# Minibinder variants against a Streptomyces carrier domain-containing protein

The target is a carrier domain-containing protein from Streptomyces.

Target sequence: MKDSETFDAVKGFIEENVLKGQGAVESDTPLLEWGILDSLSVARLGAFIEKRYGVVMPGDAPLAEKFHSLDSVVTFVGELRVAG

Starting binder sequence: GEREVEEAAARARRALDAEAPLPEIRRLLKDYIDAMLARARADATPRYYQSLKPELGPVVDVIDNDDPDLREFKLLTAGLVVAATRLVRHIANQ

All structures and binding effects described here come from prediction, and none has been measured.

1. Glu55Leu, in the binder's third helix, ranks far lower than the starting design, which remains the baseline. Glu55 rests against the target's Asp38, whereas the leucine variant cannot be placed reliably on the target. Leucine offers no hydrogen-bonding group, which may matter beside the target's polar Asp38 and Ser39.

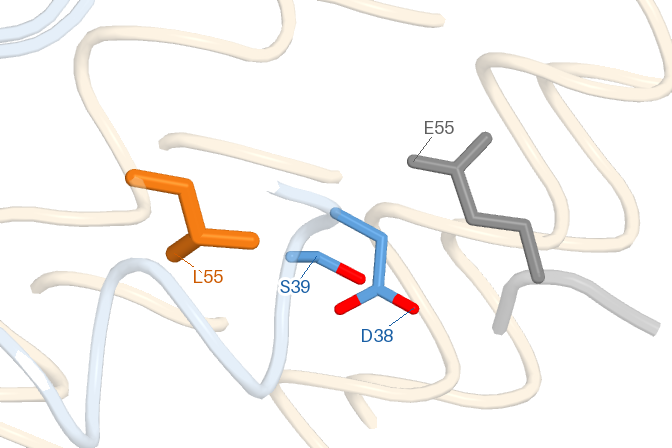
Glu55Leu laid onto the baseline pose near target Asp38 and Ser39, with the old side chain gray, the new one orange and target residues blue. Throughout, dashed lines are the polar contacts of just the one model drawn; the text goes by what most predictions agree on, which may be fewer bonds.

2. Glu55Gln is predicted to impair binding severely. The contact with target Asp38 gives way to a complex with no well-defined arrangement. Glutamine keeps the size and polarity of glutamate but drops the charge, so the position appears to need the carboxylate itself, even next to an acidic target residue.

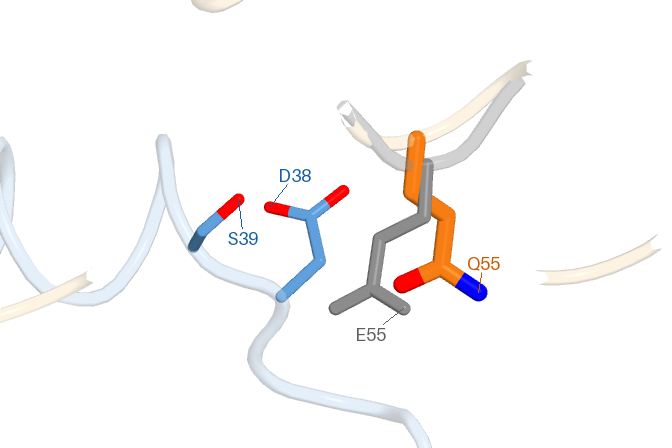
Glu55Gln superimposed on the baseline pose, with target Asp38 and Ser39.

3. Arg13Gly + Val82Met is computed to be strongly unfavorable. In the baseline, Arg13 of the binder's first helix hydrogen-bonds to the backbone of target Gly59, and Val82 of the fourth helix nestles among target Leu32, Leu63 and Ala64. The variant has no dependable binding mode. Glycine removes a side chain and tends to weaken a helix, while methionine may be too long for the hydrophobic patch, so either mutation could be responsible.

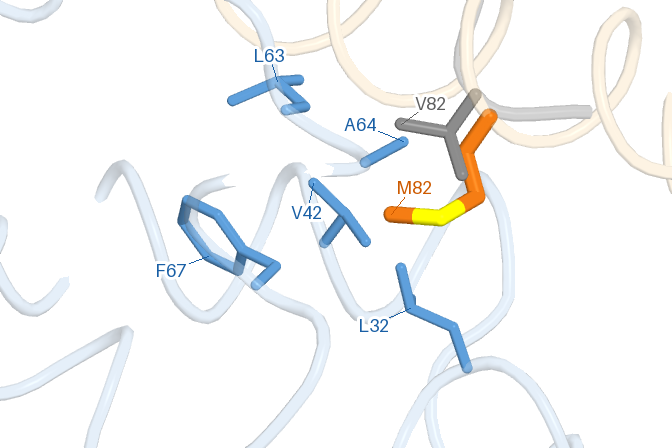
Val82Met among target Leu32, Val42, Leu63, Ala64 and Phe67.

4. Leu80Met + Arg86Lys, both in the fourth helix, is predicted to diminish binding greatly. Binder Leu80 only grazes target Ser39, while Arg86 donates a hydrogen bond to the backbone of target Leu32. With both replaced, the binder's placement becomes too uncertain to read new contacts, and this design cannot apportion the loss between them.

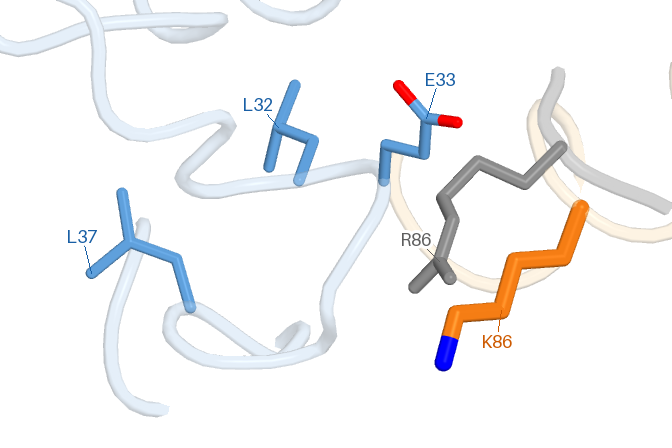
Arg86Lys laid onto the baseline pose beside target Leu32, Glu33 and Leu37.

5. Gln94Asn ranks higher and becomes the baseline. This is the binder's C-terminal residue, and neither glutamine nor the shorter asparagine keeps a lasting contact with the target. The contacts do not explain the gain.

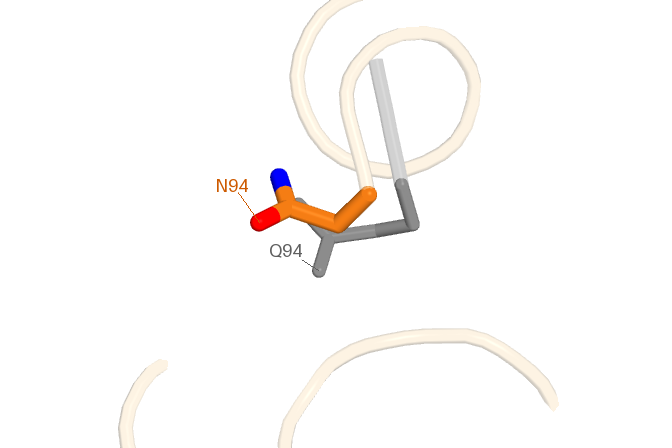
Gln94Asn, with no target residue near enough to be drawn.

6. With Leu76Met, in the fourth helix, the design ranks far below the new baseline. Leu76 lightly brushes target Leu40 and Ala43. Methionine retains only the touch on Ala43, and binder Val59 loses its contact with target Ser39. The penalty is large for so marginal a contact, which suggests that the branched leucine helps set how the third and fourth helices meet the target.

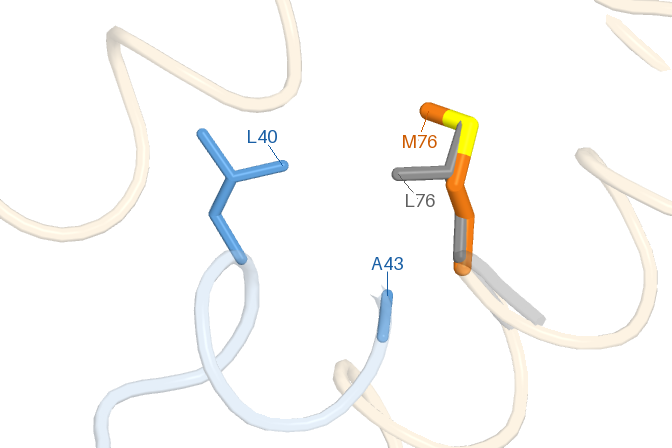
Leu76Met next to target Leu40 and Ala43.

7. Leu56Gln, in the third helix, is predicted to be very harmful. Leu56 makes only glancing contact with target Ser39, yet the glutamine variant finds no settled position on the target. Perhaps the leucine supports the binder's own hydrophobic packing, a job that a polar amide would do poorly.

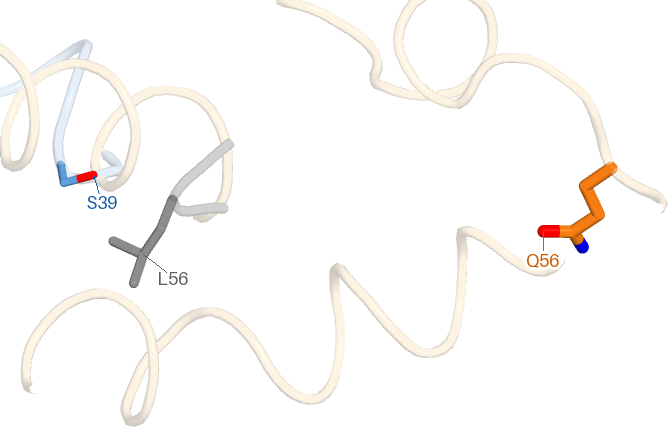
Leu56Gln overlaid on the baseline pose near target Ser39.

8. Gly79Glu is computed to be highly unfavorable. Gly79 lies in the binder's fourth helix, just within reach of target Ser39 and Val42, and with glutamate there no credible complex emerges. Having no side chain probably lets the helix approach closely, whereas glutamate would force both bulk and charge into a narrow gap.

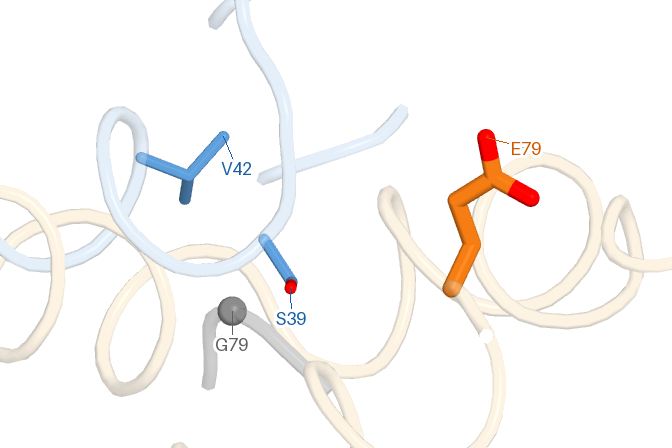
Gly79Glu laid onto the baseline pose, facing target Ser39 and Val42.

9. Arg86Ile ranks much lower than the baseline. It removes the side chain that hydrogen-bonds to the backbone of target Leu32, and the binder no longer docks in a trustworthy way. Isoleucine is short and branches close to the backbone, so it may lack the reach to make any useful contact in exchange.

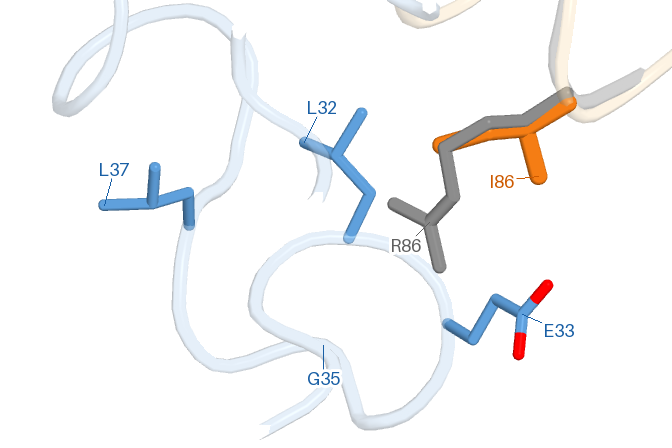
Arg86Ile with target Leu32, Glu33, Gly35 and Leu37.

10. Asp67Gly + Arg86Lys is predicted to be harmless but no better, and is not carried forward. Binder position 67 sits in a loop and makes no steady target contact as either residue. Lys86 trades the hydrogen bond to target Leu32 for light contacts with Leu32, Gly35 and Leu37, while binder Leu76 and Ala78 settle against target Ala43 and Leu63, respectively. The hydrogen bond is therefore dispensable in this setting. That casts suspicion on Leu80Met in design 4, although the two designs also differ at positions 67 and 94.

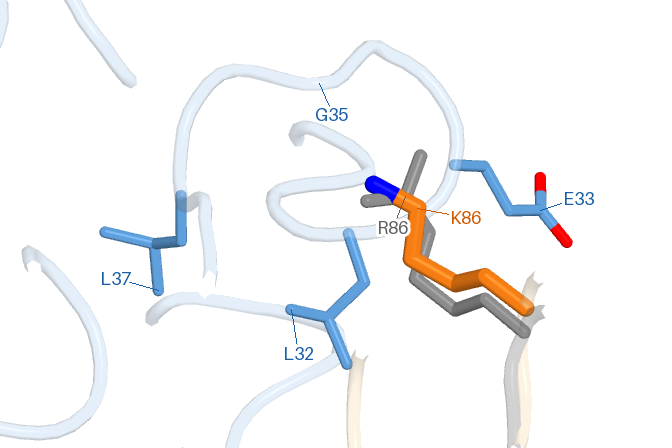
Arg86Lys beside target Leu32, Glu33, Gly35 and Leu37.

11. Pro58Arg is predicted to boost binding greatly, and joins Gln94Asn in the baseline. Pro58, in the third helix, leans on target Leu40, whereas arginine forms a salt bridge with target Asp38. Binder Glu55 now hydrogen-bonds to target Ser39 and comes close to the like charge of Asp38, and binder Val59 loses its contact with Ser39. The arginine plausibly offsets the repulsion between the two carboxylates, letting Glu55 reach its partner. Removing a proline may also regularize the helix, an effect this design cannot separate from that of the charge.

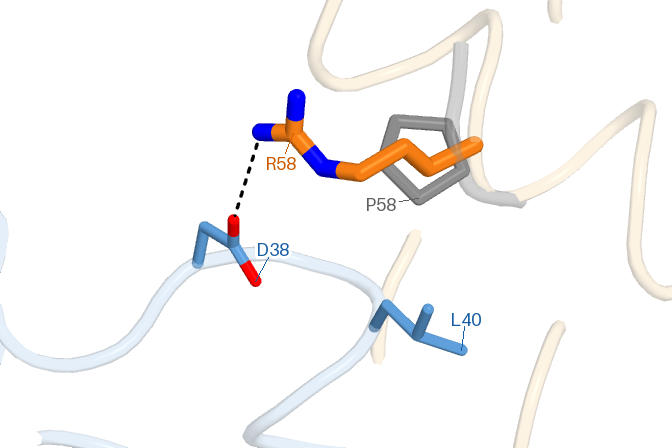
Pro58Arg with target Asp38 and Leu40.

12. Ala83Leu, in the fourth helix, ranks far lower. Alanine only skims target Ser39, and leucine presses against it, but binder Arg86 loses its hydrogen bond to the backbone of target Leu32. The added contact sets a bulky nonpolar group against a polar residue and may wedge the helix away from the target.

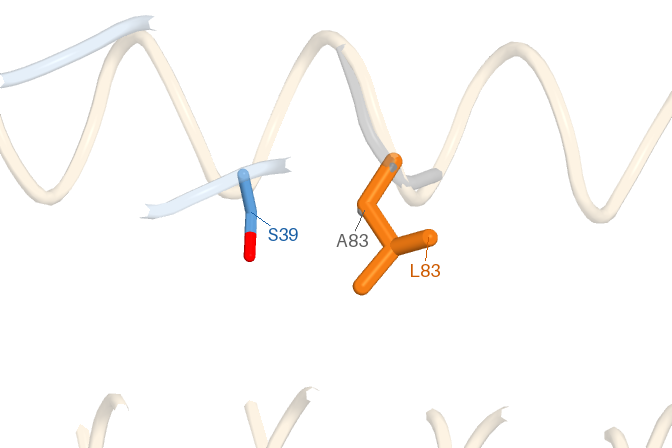
Ala83Leu opposite target Ser39.

13. For Arg86Met, the prediction is a severe impairment of binding. Methionine cannot reproduce arginine's hydrogen bond to the backbone of target Leu32, and the modelled complex is too uncertain to show any replacement contact. On this baseline, a long, flexible but neutral side chain appears insufficient.

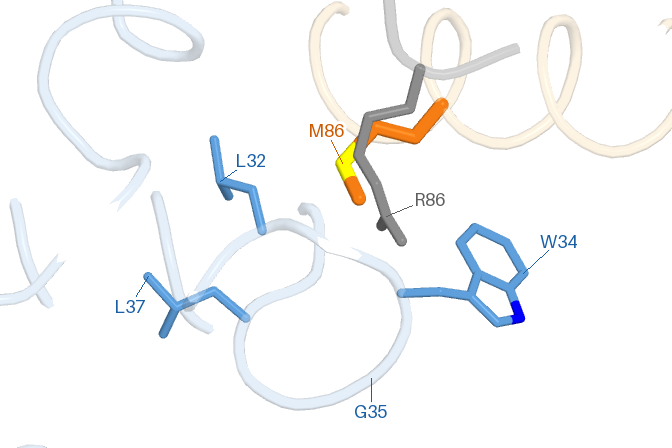
Arg86Met near target Leu32, Trp34, Gly35 and Leu37.

14. Glu55Lys is predicted to diminish binding sharply. In the baseline, Glu55 lies against target Asp38 and Ser39 and hydrogen-bonds to both the side chain and the backbone of Ser39. Lysine might seem a natural partner for Asp38, but the variant has no convincing bound arrangement. Its ammonium group cannot accept hydrogen bonds and may repel binder Arg58. Together with the leucine and glutamine results, this points to a specific need for the carboxylate.

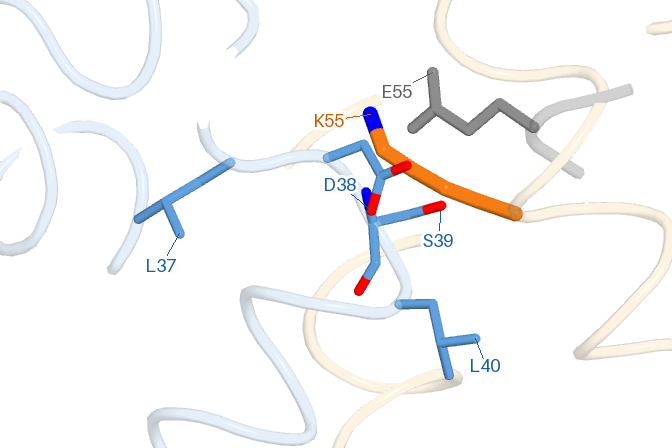
Glu55Lys superimposed on the baseline pose, with target Leu37, Asp38, Ser39 and Leu40.

15. Glu2Arg + Arg86Met is predicted to improve binding, and both mutations enter the baseline. Met86 gives up the backbone hydrogen bond and instead lies against target Leu32 and Glu33, while binder Leu75 loses contact with target Glu50. Position 2, in the binder's first helix, has no persistent target contact before or after. Since Arg86Met alone ranks far lower on the same baseline, Glu2Arg makes the difference when methionine is present, though the contacts do not show how. A longer-range charge effect is conceivable, and Glu2Arg is untested by itself.

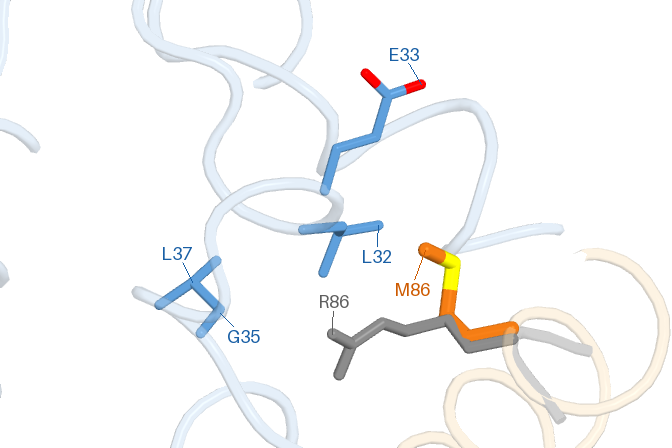
Arg86Met alongside target Leu32, Glu33, Gly35 and Leu37.

16. Arg13Gln + Thr77Phe ranks about level with the baseline, which stays as it is. By this stage binder Arg13 has only a faint contact with target Asp60, and glutamine has a similarly faint one with Gly59. Neither threonine nor phenylalanine at position 77, in the fourth helix, engages the target steadily. Both sites seem peripheral enough to absorb these changes.

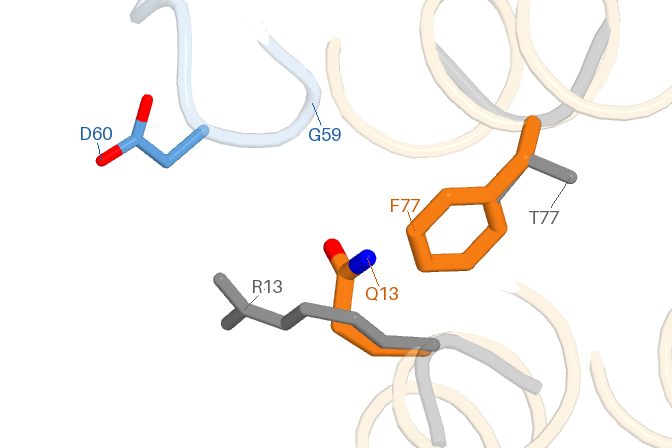
Arg13Gln + Thr77Phe, with target Gly59 and Asp60.

17. Ala42Ser + Arg71Gln is computed to be roughly neutral and is not kept. Binder position 42, in the second helix, makes no regular contact with the target in either form. In the fourth helix, Arg71 forms a salt bridge with target Glu50, and glutamine instead rests against that residue and hydrogen-bonds to it. Binder Leu75 also gains contacts with target Glu50 and Met57. These interactions may together compensate for the lost charge pair.

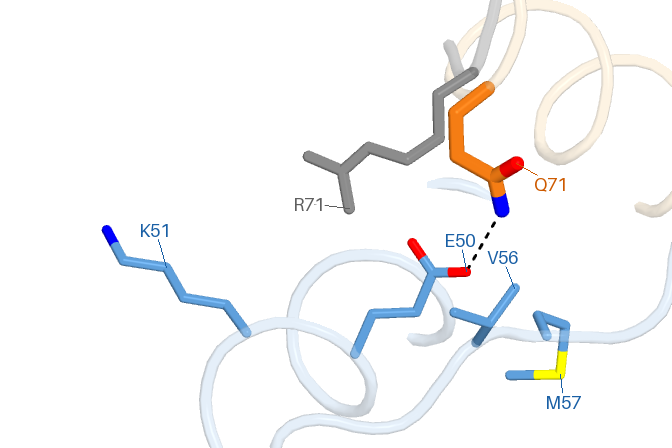
Arg71Gln with target Glu50, Lys51, Val56 and Met57.

18. Arg13Lys leaves predicted binding essentially unchanged, and the baseline keeps its arginine. That side chain just reaches target Asp60, while lysine has no sustained target contact. As with glutamine, the result suggests that position 13 contributes little to this baseline's interface.

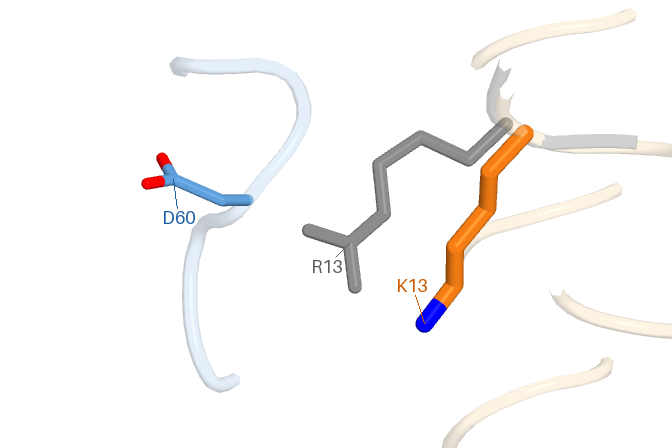
Arg13Lys near target Asp60.

The best design overall is design 15, which carries Glu2Arg + Pro58Arg + Arg86Met + Gln94Asn. It ranks far higher than the starting design, and its interface is predicted with confidence.

Final binder sequence: GRREVEEAAARARRALDAEAPLPEIRRLLKDYIDAMLARARADATPRYYQSLKPELGRVVDVIDNDDPDLREFKLLTAGLVVAATMLVRHIANN

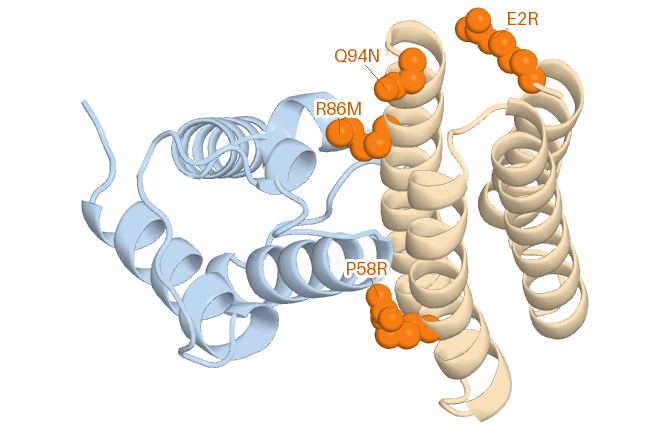
The whole final complex, with the target pale blue, the binder pale orange and the side chains that differ from the start as orange spheres.

The predictions favor a binder that meets this target with two helices, one supplying a polar anchor and the other a mostly hydrophobic face. On the third helix they favor glutamate at 55, hydrogen-bonded to target Ser39, and arginine at 58, paired with target Asp38, while binder Val62 covers target Leu40. Along the fourth helix, Leu75 lies over target Ala43, Gly46 and Ala47, Val82 sits among target Leu32, Val42, Leu63 and Ala64, and Thr85 meets target Ala64. These packing roles rest on the modelled structure, since no single mutation tests them. Binder position 71 appears to suit a polar partner for target Glu50, either arginine or glutamine.

Binder position 86 seems to prefer a long side chain near target Leu32, but the choice depends on context: lysine is tolerated in one pairing, and methionine is favorable only alongside Glu2Arg. Asparagine at 94 is also favored, for no reason visible in the contacts, and position 13 accepts lysine or glutamine.

The predictions argue against replacing the binder's Glu55, even though it sits near a like charge, and against putting large side chains at Gly79 or Ala83, close to target Ser39. They also favor keeping binder Leu56 and Leu76, where the target contacts are slight but the substitutions tried carry a large predicted cost.